# A nanobody against a NIPSNAP domain, edit by edit

The starting design is a 113-residue nanobody that sits across helices and strands of its target, a NIPSNAP domain-containing protein from Pseudomonadota. All structures and binding effects here are inferred by computation, not observed.

Target: MIIEQRTYTVKPGAVPAYLDFYMREAMEVQKRHLPNMIGYFSTEFGTLNQIIHMWGYADLDERARCRAELYADPAWQTAVKKLLEMIEVMESKILVPAPFSPIQ

Starting binder: QVQLQESGGGLVQPGGSLRLSCAASGTILAEHANGWYRQAPGKERELVASINEDDYRVYAESVEGRFTISRDNVKNTLYLQMNSLKPEDTAMYYCRDMSQPSWGQGTQVTVSS

This is the structural model for those sequences.
């Protein structure tokens, strides 16, 4: 399994609004198309105003297929416009589990 | 260091078209989400269009159907094709590599008769 970690820096103070909107309008449509939400977090200390979320895929081909389906969904296109209004910085990393990782 | 150079702005009449360009160095635009933003006098900067690393595009409702974002990965350049321009599109336009907080100088678009 590969893991995509996405890290968003949102506008100062926007974390509660981001998470509320995501839960109400975006989460179910995203999970309809993405196979494995590993976690969805916000920062408590350190670099503030960040959302960190992780998704598992079998490989990069599965990631590409699932994300194509996601972006073809009109409900996602509507939801992602609102999320992008709150996001200031977006980063993504593809992670490979170490042999001893409890997530494989 | 990331450098972004916007160009292609100008004065245009309502209904006209412009194409904005953003040449980037110190980053590979294709590896990140990129966006065009605009700021009109007295208003907050707003996202106009974005293209992510998977080439999926998202537009503000006020410009959907009129503006098209695109990216040339060979030239490392971001574009905004603006058609059917309206006076309310008058603003300073900025491009961004959305993996970084930095801003370019911007290019002015003015839509008036």
């Amino acid at each position: 399994m590969i893991i995509e970690q996405r890290t968003y820096t949102v506008k100062p103070g926007a974390v509660p609004a981001y998470l509320d909107f995501y839960m109400r309008e975006a989460m179910e449509v995203q999970k309809r198309h993405l196979p494995n939400m590993i976690g969805y977090f916000s920062t408590e200390f350190g670099t503030l105003n960040q959302i960190i979320h992780m998704w598992g895929y079998a490989d990069l081909d599965e990631r590409a297929r699932c994300r194509a389906e996601l972006y073809a969904d009109p409900a996602w296109q509507t939801a992602v416009k609102k999320l992008l209004e709150m996001i200031e910085v977006m980063e993504s990393k593809i992670l490979v589990p170490a042999p001893f990782s409890p997530i494989q | 260091q990331v450098q972004l150079q916007e160009s292609g702005g100008g004065l245009v009449q309502p209904g006209g078209s412009l194409r904005l360009s953003c040449a980037a160095s110190g980053t590979i635009l294709a590896e990140h989400a990129n966006g065009w933003y605009r700021q009109a006098p007295g208003k907050e900067r707003e996202l106009v269009a974005s293209i992510n690393e998977d080439d999926y595009r998202v537009y503000a409702e006020s410009v959907e159907g009129r503006f098209t974002i695109s990216r040339d990965n060979v030239k490392n350049t971001l574009y905004l094709q603006m058609n059917s321009l309206k006076p309310e599109d008058t603003a300073m336009y900025y491009c961004r590599d959305m993996s970084q907080p930095s801003w370019g100088q911007g290019t002015q678009v003015t839509v008036s008769s």

Numbering is sequential along each chain, without an antibody scheme. From the binder's CDR2, Glu53 and Asp54 meet a cluster of target arginines, while Tyr56 and Val58 lie against the helices. In CDR3, Arg96 and Met98 hydrogen-bond to a target strand. The framework sets Leu47 against target Leu84 and pairs Glu64 with target Lys81. Each trial edits the best design so far, called the parent.

## Trial 1: Glu53→Phe, Asp54→Asn, Tyr59→Ala

Glu53 forms salt bridges with target Arg6 and Arg63, Asp54 with Arg63 and Arg67, and Tyr59 grazes Lys81. Per the model, these edits probably lower affinity sharply. No reliable binding pose emerges. Losing both carboxylates opposite the arginines is the likely cause, though the three edits cannot be separated.

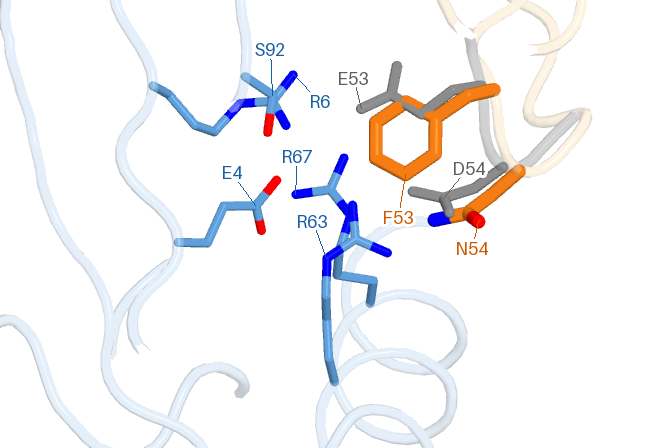
Glu53→Phe and Asp54→Asn overlaid on the parent's pose near target Arg6, Arg63 and Arg67, with old side chains gray, new ones orange and target residues blue. Dashes in these pictures mark polar contacts in a single prediction; the discussion ignores those that don't recur across predictions.

## Trial 2: Tyr56→Leu, Val58→Pro, Ser99→Lys

Tyr56 rests on target Arg67, Ala68 and Tyr71, and Val58 on Val80, Lys81 and Leu84; Ser99 skims Val89, Met90 and Glu91. The variant is predicted to bind far less tightly than the parent. Its placement is uncertain. Removing the ring and introducing a backbone-constraining proline could both spoil the fit against the helices.

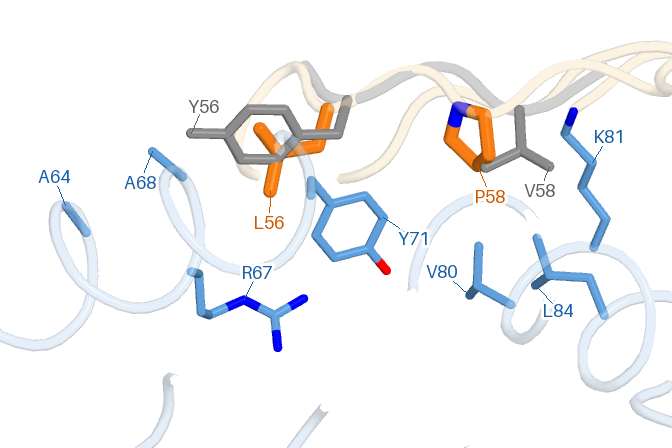
Tyr56→Leu and Val58→Pro beside target Arg67, Tyr71, Val80 and Leu84.

## Trial 3: Met98→Val, Ser99→Trp, Gln100→Val

Met98 lies against target Met90, and their backbones share a hydrogen bond. Ser99 and Gln100 only brush that strand. In the modelled complex, this combination is strongly affinity-reducing. With no dependable pose, we can only suspect that branched and bulky residues keep CDR3 from pairing with the strand.

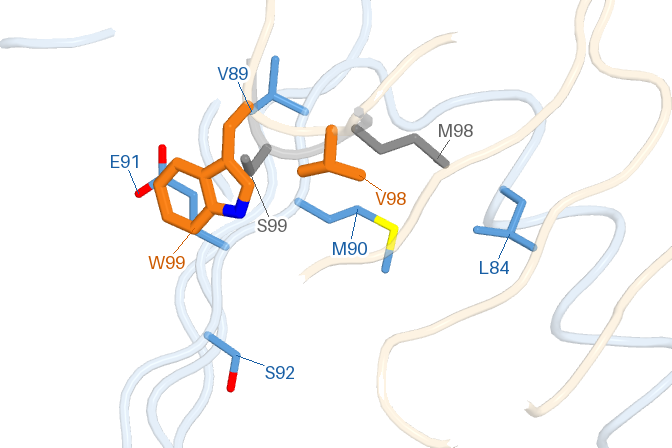
Met98→Val and Ser99→Trp overlaid on the parent's pose, with target Val89, Met90 and Glu91.

## Trial 4: Arg96→Pro

Arg96 hydrogen-bonds to the backbone of target Glu88. The edited binder is expected to bind much less avidly than the parent. It cannot be placed with confidence. Proline has no hydrogen-bond donor and restricts the backbone, so it may both break this link and distort the base of CDR3.

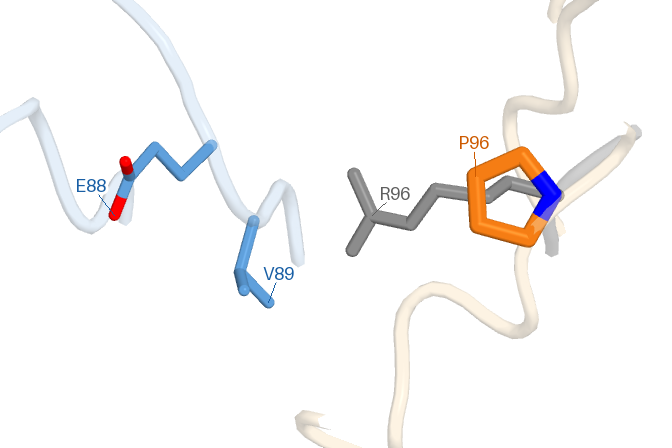
Arg96→Pro overlaid on the parent's pose, with target Glu88 and Val89.

## Trial 5: Asn52→Met, Tyr56→Ser, Met98→Glu

Asn52 lightly contacts target Arg67 and Tyr71, Tyr56 leans on both, and Met98 meets target Met90. One would expect this variant to bind far more weakly than the parent. The model settles on no clear pose. Two large packing side chains become polar, plausibly weakening the helix and strand contacts together.

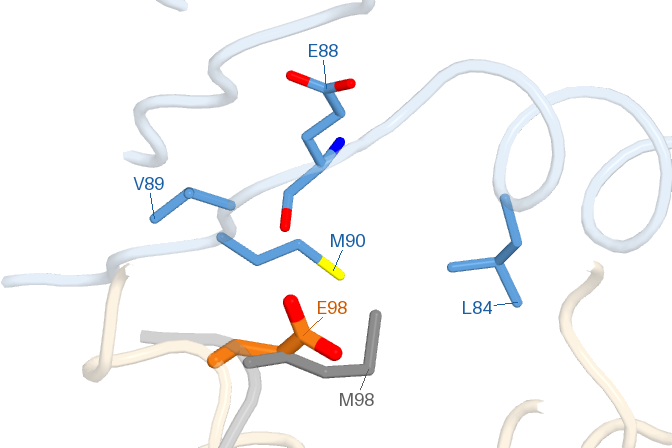
Met98→Glu overlaid on the parent's pose, near target Leu84 and Met90.

## Trial 6: Ser99→Trp

Ser99 sits just within reach of target Val89, Met90 and Glu91. Per the model, tryptophan here probably lowers affinity. The pose becomes unreliable, perhaps because the indole crowds the strand. The loss is smaller than in trial 3, suggesting that the valines there add damage of their own.

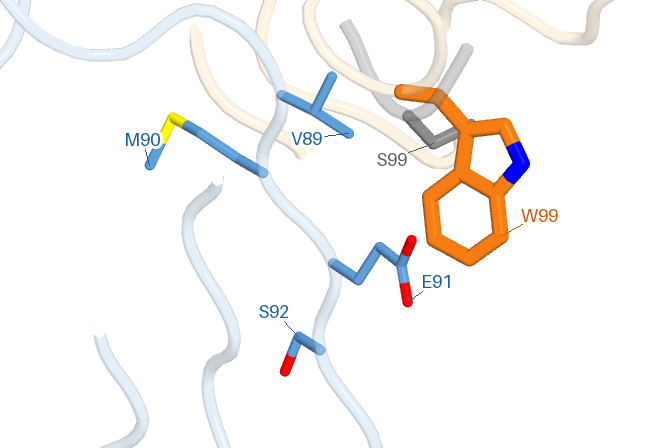
Ser99→Trp alongside target Val89, Met90, Glu91 and Ser92.

## Trial 7: Asn52→Asp, Glu53→Asp, Ser99→Thr

Glu53 bridges target Arg6 and Arg63, whereas Asn52 and Ser99 make only glancing contacts. By the prediction, this variant may well bind less tightly than the parent.

Asp52 gains a salt bridge to target Arg67, but Asp53 loses both bridges and scarcely reaches Arg63. Thr99 remains peripheral. Aspartate is one methylene shorter than glutamate, so reach probably matters at position 53 as well as charge.

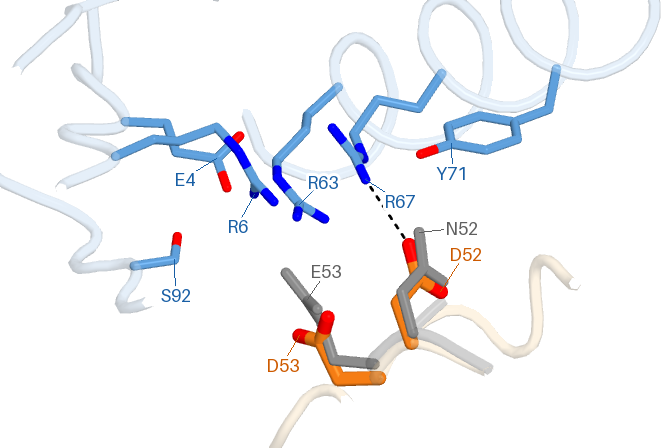
Asn52→Asp and Glu53→Asp among target Arg6, Arg63, Arg67 and Tyr71.

## Trial 8: Pro101→Phe

Pro101, in CDR3, grazes target Val89. The edit is computed to be roughly affinity-neutral, and the starting design remains the parent. Phe101 does settle against target Thr9 and Val89, so the contacts alone do not explain why nothing is gained.

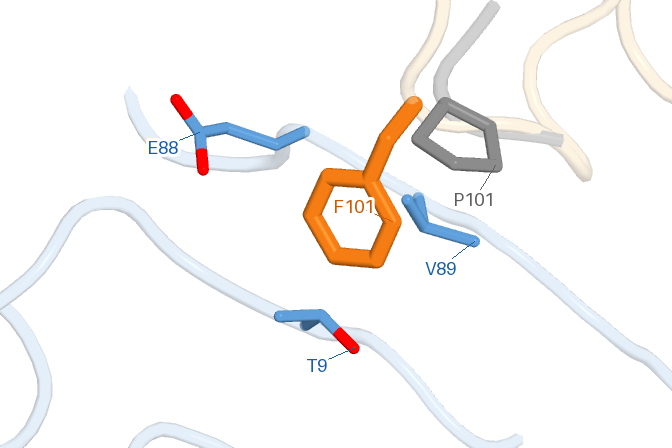
Pro101→Phe beside target Thr9, Glu88 and Val89.

## Trial 9: Ser50→Thr, Tyr56→Phe, Val58→Thr

Ser50 brushes target Leu84. Tyr56 supplements its packing with a hydrogen bond to the backbone of target Ala68, and Val58 covers Val80, Lys81 and Leu84. This binder should, by the model, bind more avidly than the parent, and it becomes the new parent.

Phe56 keeps the ring's packing without the hydrogen bond, Thr58 retains only Leu84, and Thr50 still touches Leu84 lightly. These contacts offer no obvious reason for the gain, and this trial alone cannot assign it to one edit.

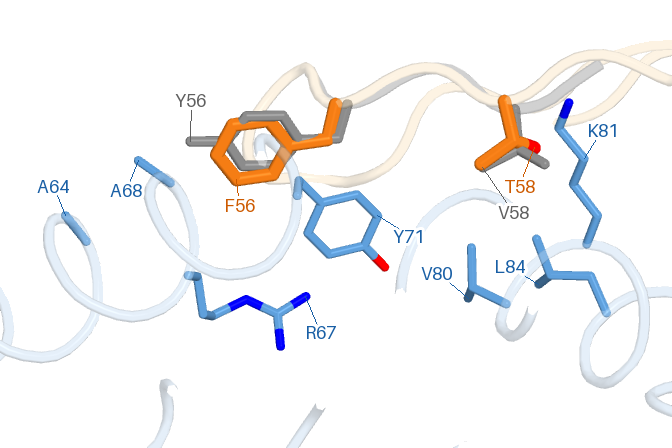
Tyr56→Phe and Val58→Thr with target Arg67, Ala68, Tyr71 and Leu84.

## Trial 10: Asn52→Trp, Asp54→Gln, Ser99→Phe

Asp54 pairs with target Arg63 and Arg67, while Asn52 and Ser99 hardly engage the target. Compared with the new parent, one would expect much weaker binding. No trustworthy pose results. The missing charge, the two added rings, or both could be responsible.

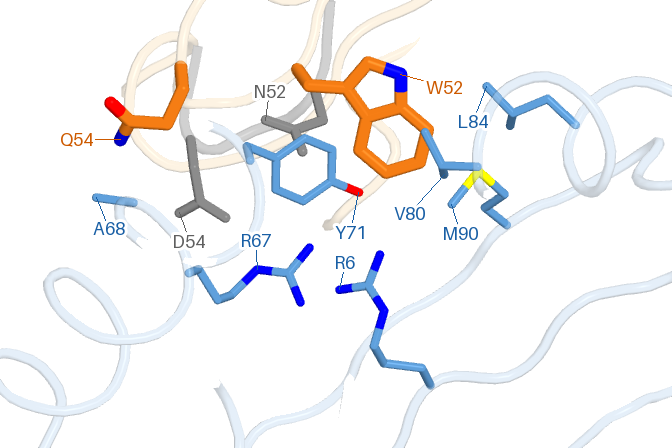
Asn52→Trp and Asp54→Gln near target Arg6, Arg67, Tyr71 and Leu84.

## Trial 11: Thr50→Ser

Thr50, in light contact with target Leu84, reverts to the starting residue. Per the model, this probably lowers affinity, so threonine stays. Serine makes a similarly faint contact, leaving the cause unclear. Threonine's extra methyl may fill a little space beside the leucine or steady the binder's own strand.

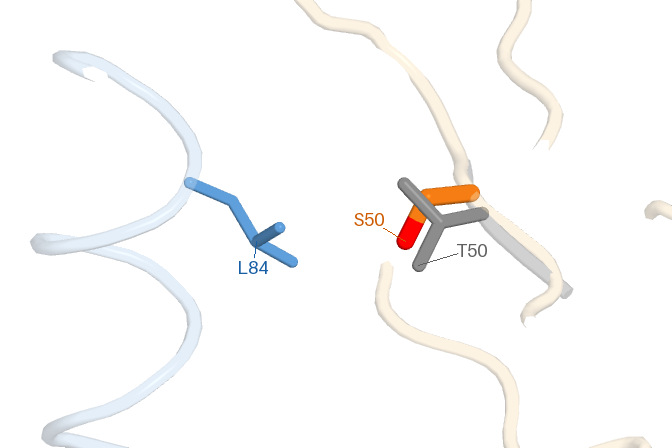
Thr50→Ser opposite target Leu84.

## Trial 12: Glu53→His, Phe56→Leu, Ser99→Ala

Glu53 holds target Arg6 and Arg63 despite the like charge of Glu4 nearby. Phe56 lies on target Arg67, Ala68 and Tyr71, and Ser99 skims the strand. The variant is predicted to bind far less tightly than the parent. Its pose is unresolved. As in trials 1 and 2, losing the acid or the ring is a plausible cause, though neither is isolated.

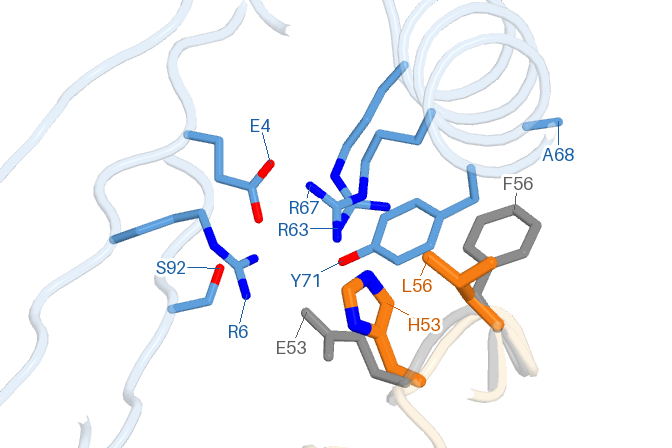
Glu53→His and Phe56→Leu overlaid on the parent's pose, with target Glu4, Arg6, Arg63, Arg67 and Tyr71.

## Trial 13: Met98→Asp

Met98 engages target Met90 through both side chain and backbone. In the modelled complex, this single edit is strongly affinity-reducing. No convincing pose survives. Aspartate could in principle keep the backbone hydrogen bond, so the likelier trouble is a short, charged side chain facing a nonpolar surface.

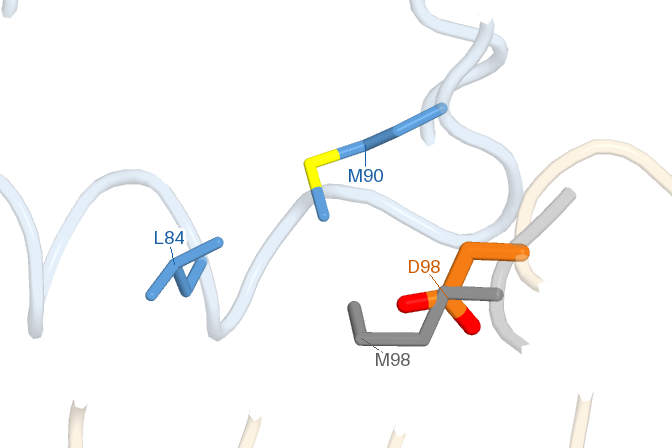
Met98→Asp near target Leu84 and Met90.

## Trial 14: Thr58→Val

Thr58, resting on target Leu84, returns to valine. The binder is expected to bind more avidly than the parent, and the edit is carried forward.

Val58 again covers target Val80 and Lys81 as well as Leu84. Threonine and valine have nearly the same shape, so the gain probably comes from offering this largely hydrophobic patch a methyl in place of a hydroxyl. Trial 9 thus appears to improve despite its edit here.

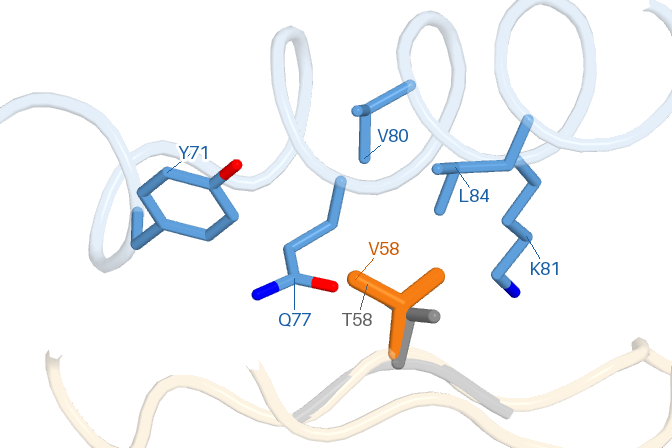
Thr58→Val with target Val80, Lys81 and Leu84.

## Trial 15: Asn52→His

Asn52 sits at the edge of target Arg67 and Tyr71. One would expect the histidine variant to bind more weakly than the parent. His52 lies against target Leu84 and Met90, and the added contact does not itself explain the loss. Burying a polar ring there may cost more than the packing returns.

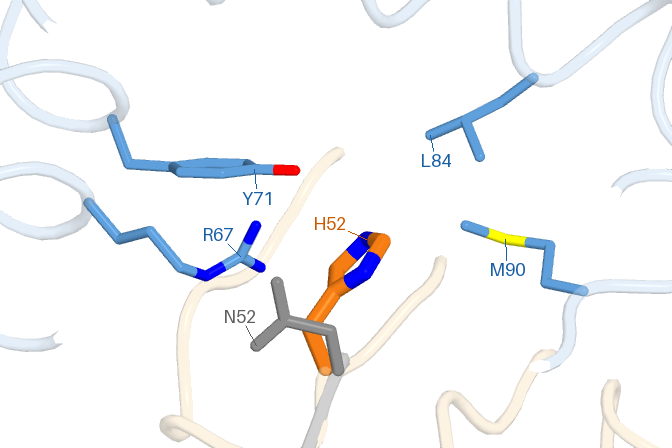
Asn52→His among target Arg67, Tyr71, Leu84 and Met90.

## Trial 16: Ala33→Ile

Ala33, in CDR1, just reaches target Met90. Per the model, isoleucine probably lowers affinity, so the parent is kept. Ile33 makes fuller contact with Met90. It might crowd the binder's Met98, which uses the same partner, but the contacts do not establish that.

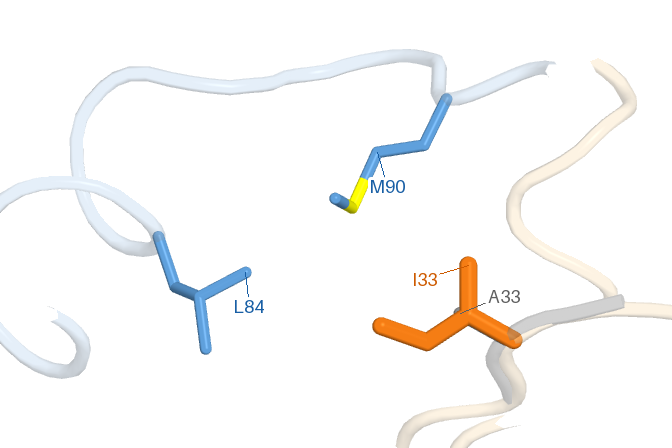
Ala33→Ile beside target Leu84 and Met90.

## The final design

The best design is the one from trial 14, which differs from the start by Ser50→Thr and Tyr56→Phe.

Final binder: QVQLQESGGGLVQPGGSLRLSCAASGTILAEHANGWYRQAPGKERELVATINEDDFRVYAESVEGRFTISRDNVKNTLYLQMNSLKPEDTAMYYCRDMSQPSWGQGTQVTVSS

It is predicted to bind far better than the start, with a confidently modelled interface in which Thr50 now nestles against target Leu84. Trial 11 supports a contribution from Thr50. Tyr56→Phe is never tested alone, so its share is unknown.

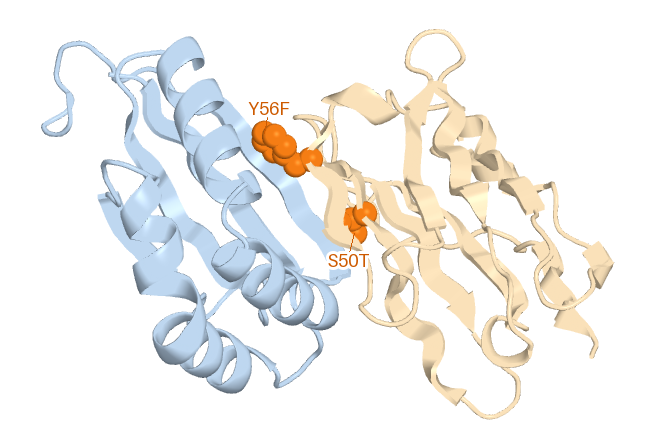
The whole final complex, with the target pale blue, the binder pale orange and the changed side chains, Thr50 and Phe56, as orange spheres.

## What this target wants from a binder

The predictions favor acids facing the target's Arg6, Arg63 and Arg67: a glutamate at binder position 53, apparently for its reach, and an aspartate at 54. They also favor an aromatic ring at 56 against target Arg67, Ala68 and Tyr71, where the hydroxyl seems dispensable. These preferences rest on combined edits.

Single edits give firmer evidence elsewhere. Around target Leu84, the predictions favor valine over threonine at binder position 58 and threonine over serine at 50. Along the strand, they favor keeping Arg96 as a hydrogen-bond donor and Met98 as a nonpolar partner for target Met90. The binder's Leu47 and Glu64 retain their framework contacts but are untested.

The predictions disfavor proline at 96, an acid at 98, and the larger residues tried at 33, 52 and 99. Extra contact alone brings no predicted gain here; the improvements come from adjusting methyls and hydroxyls within the existing interface.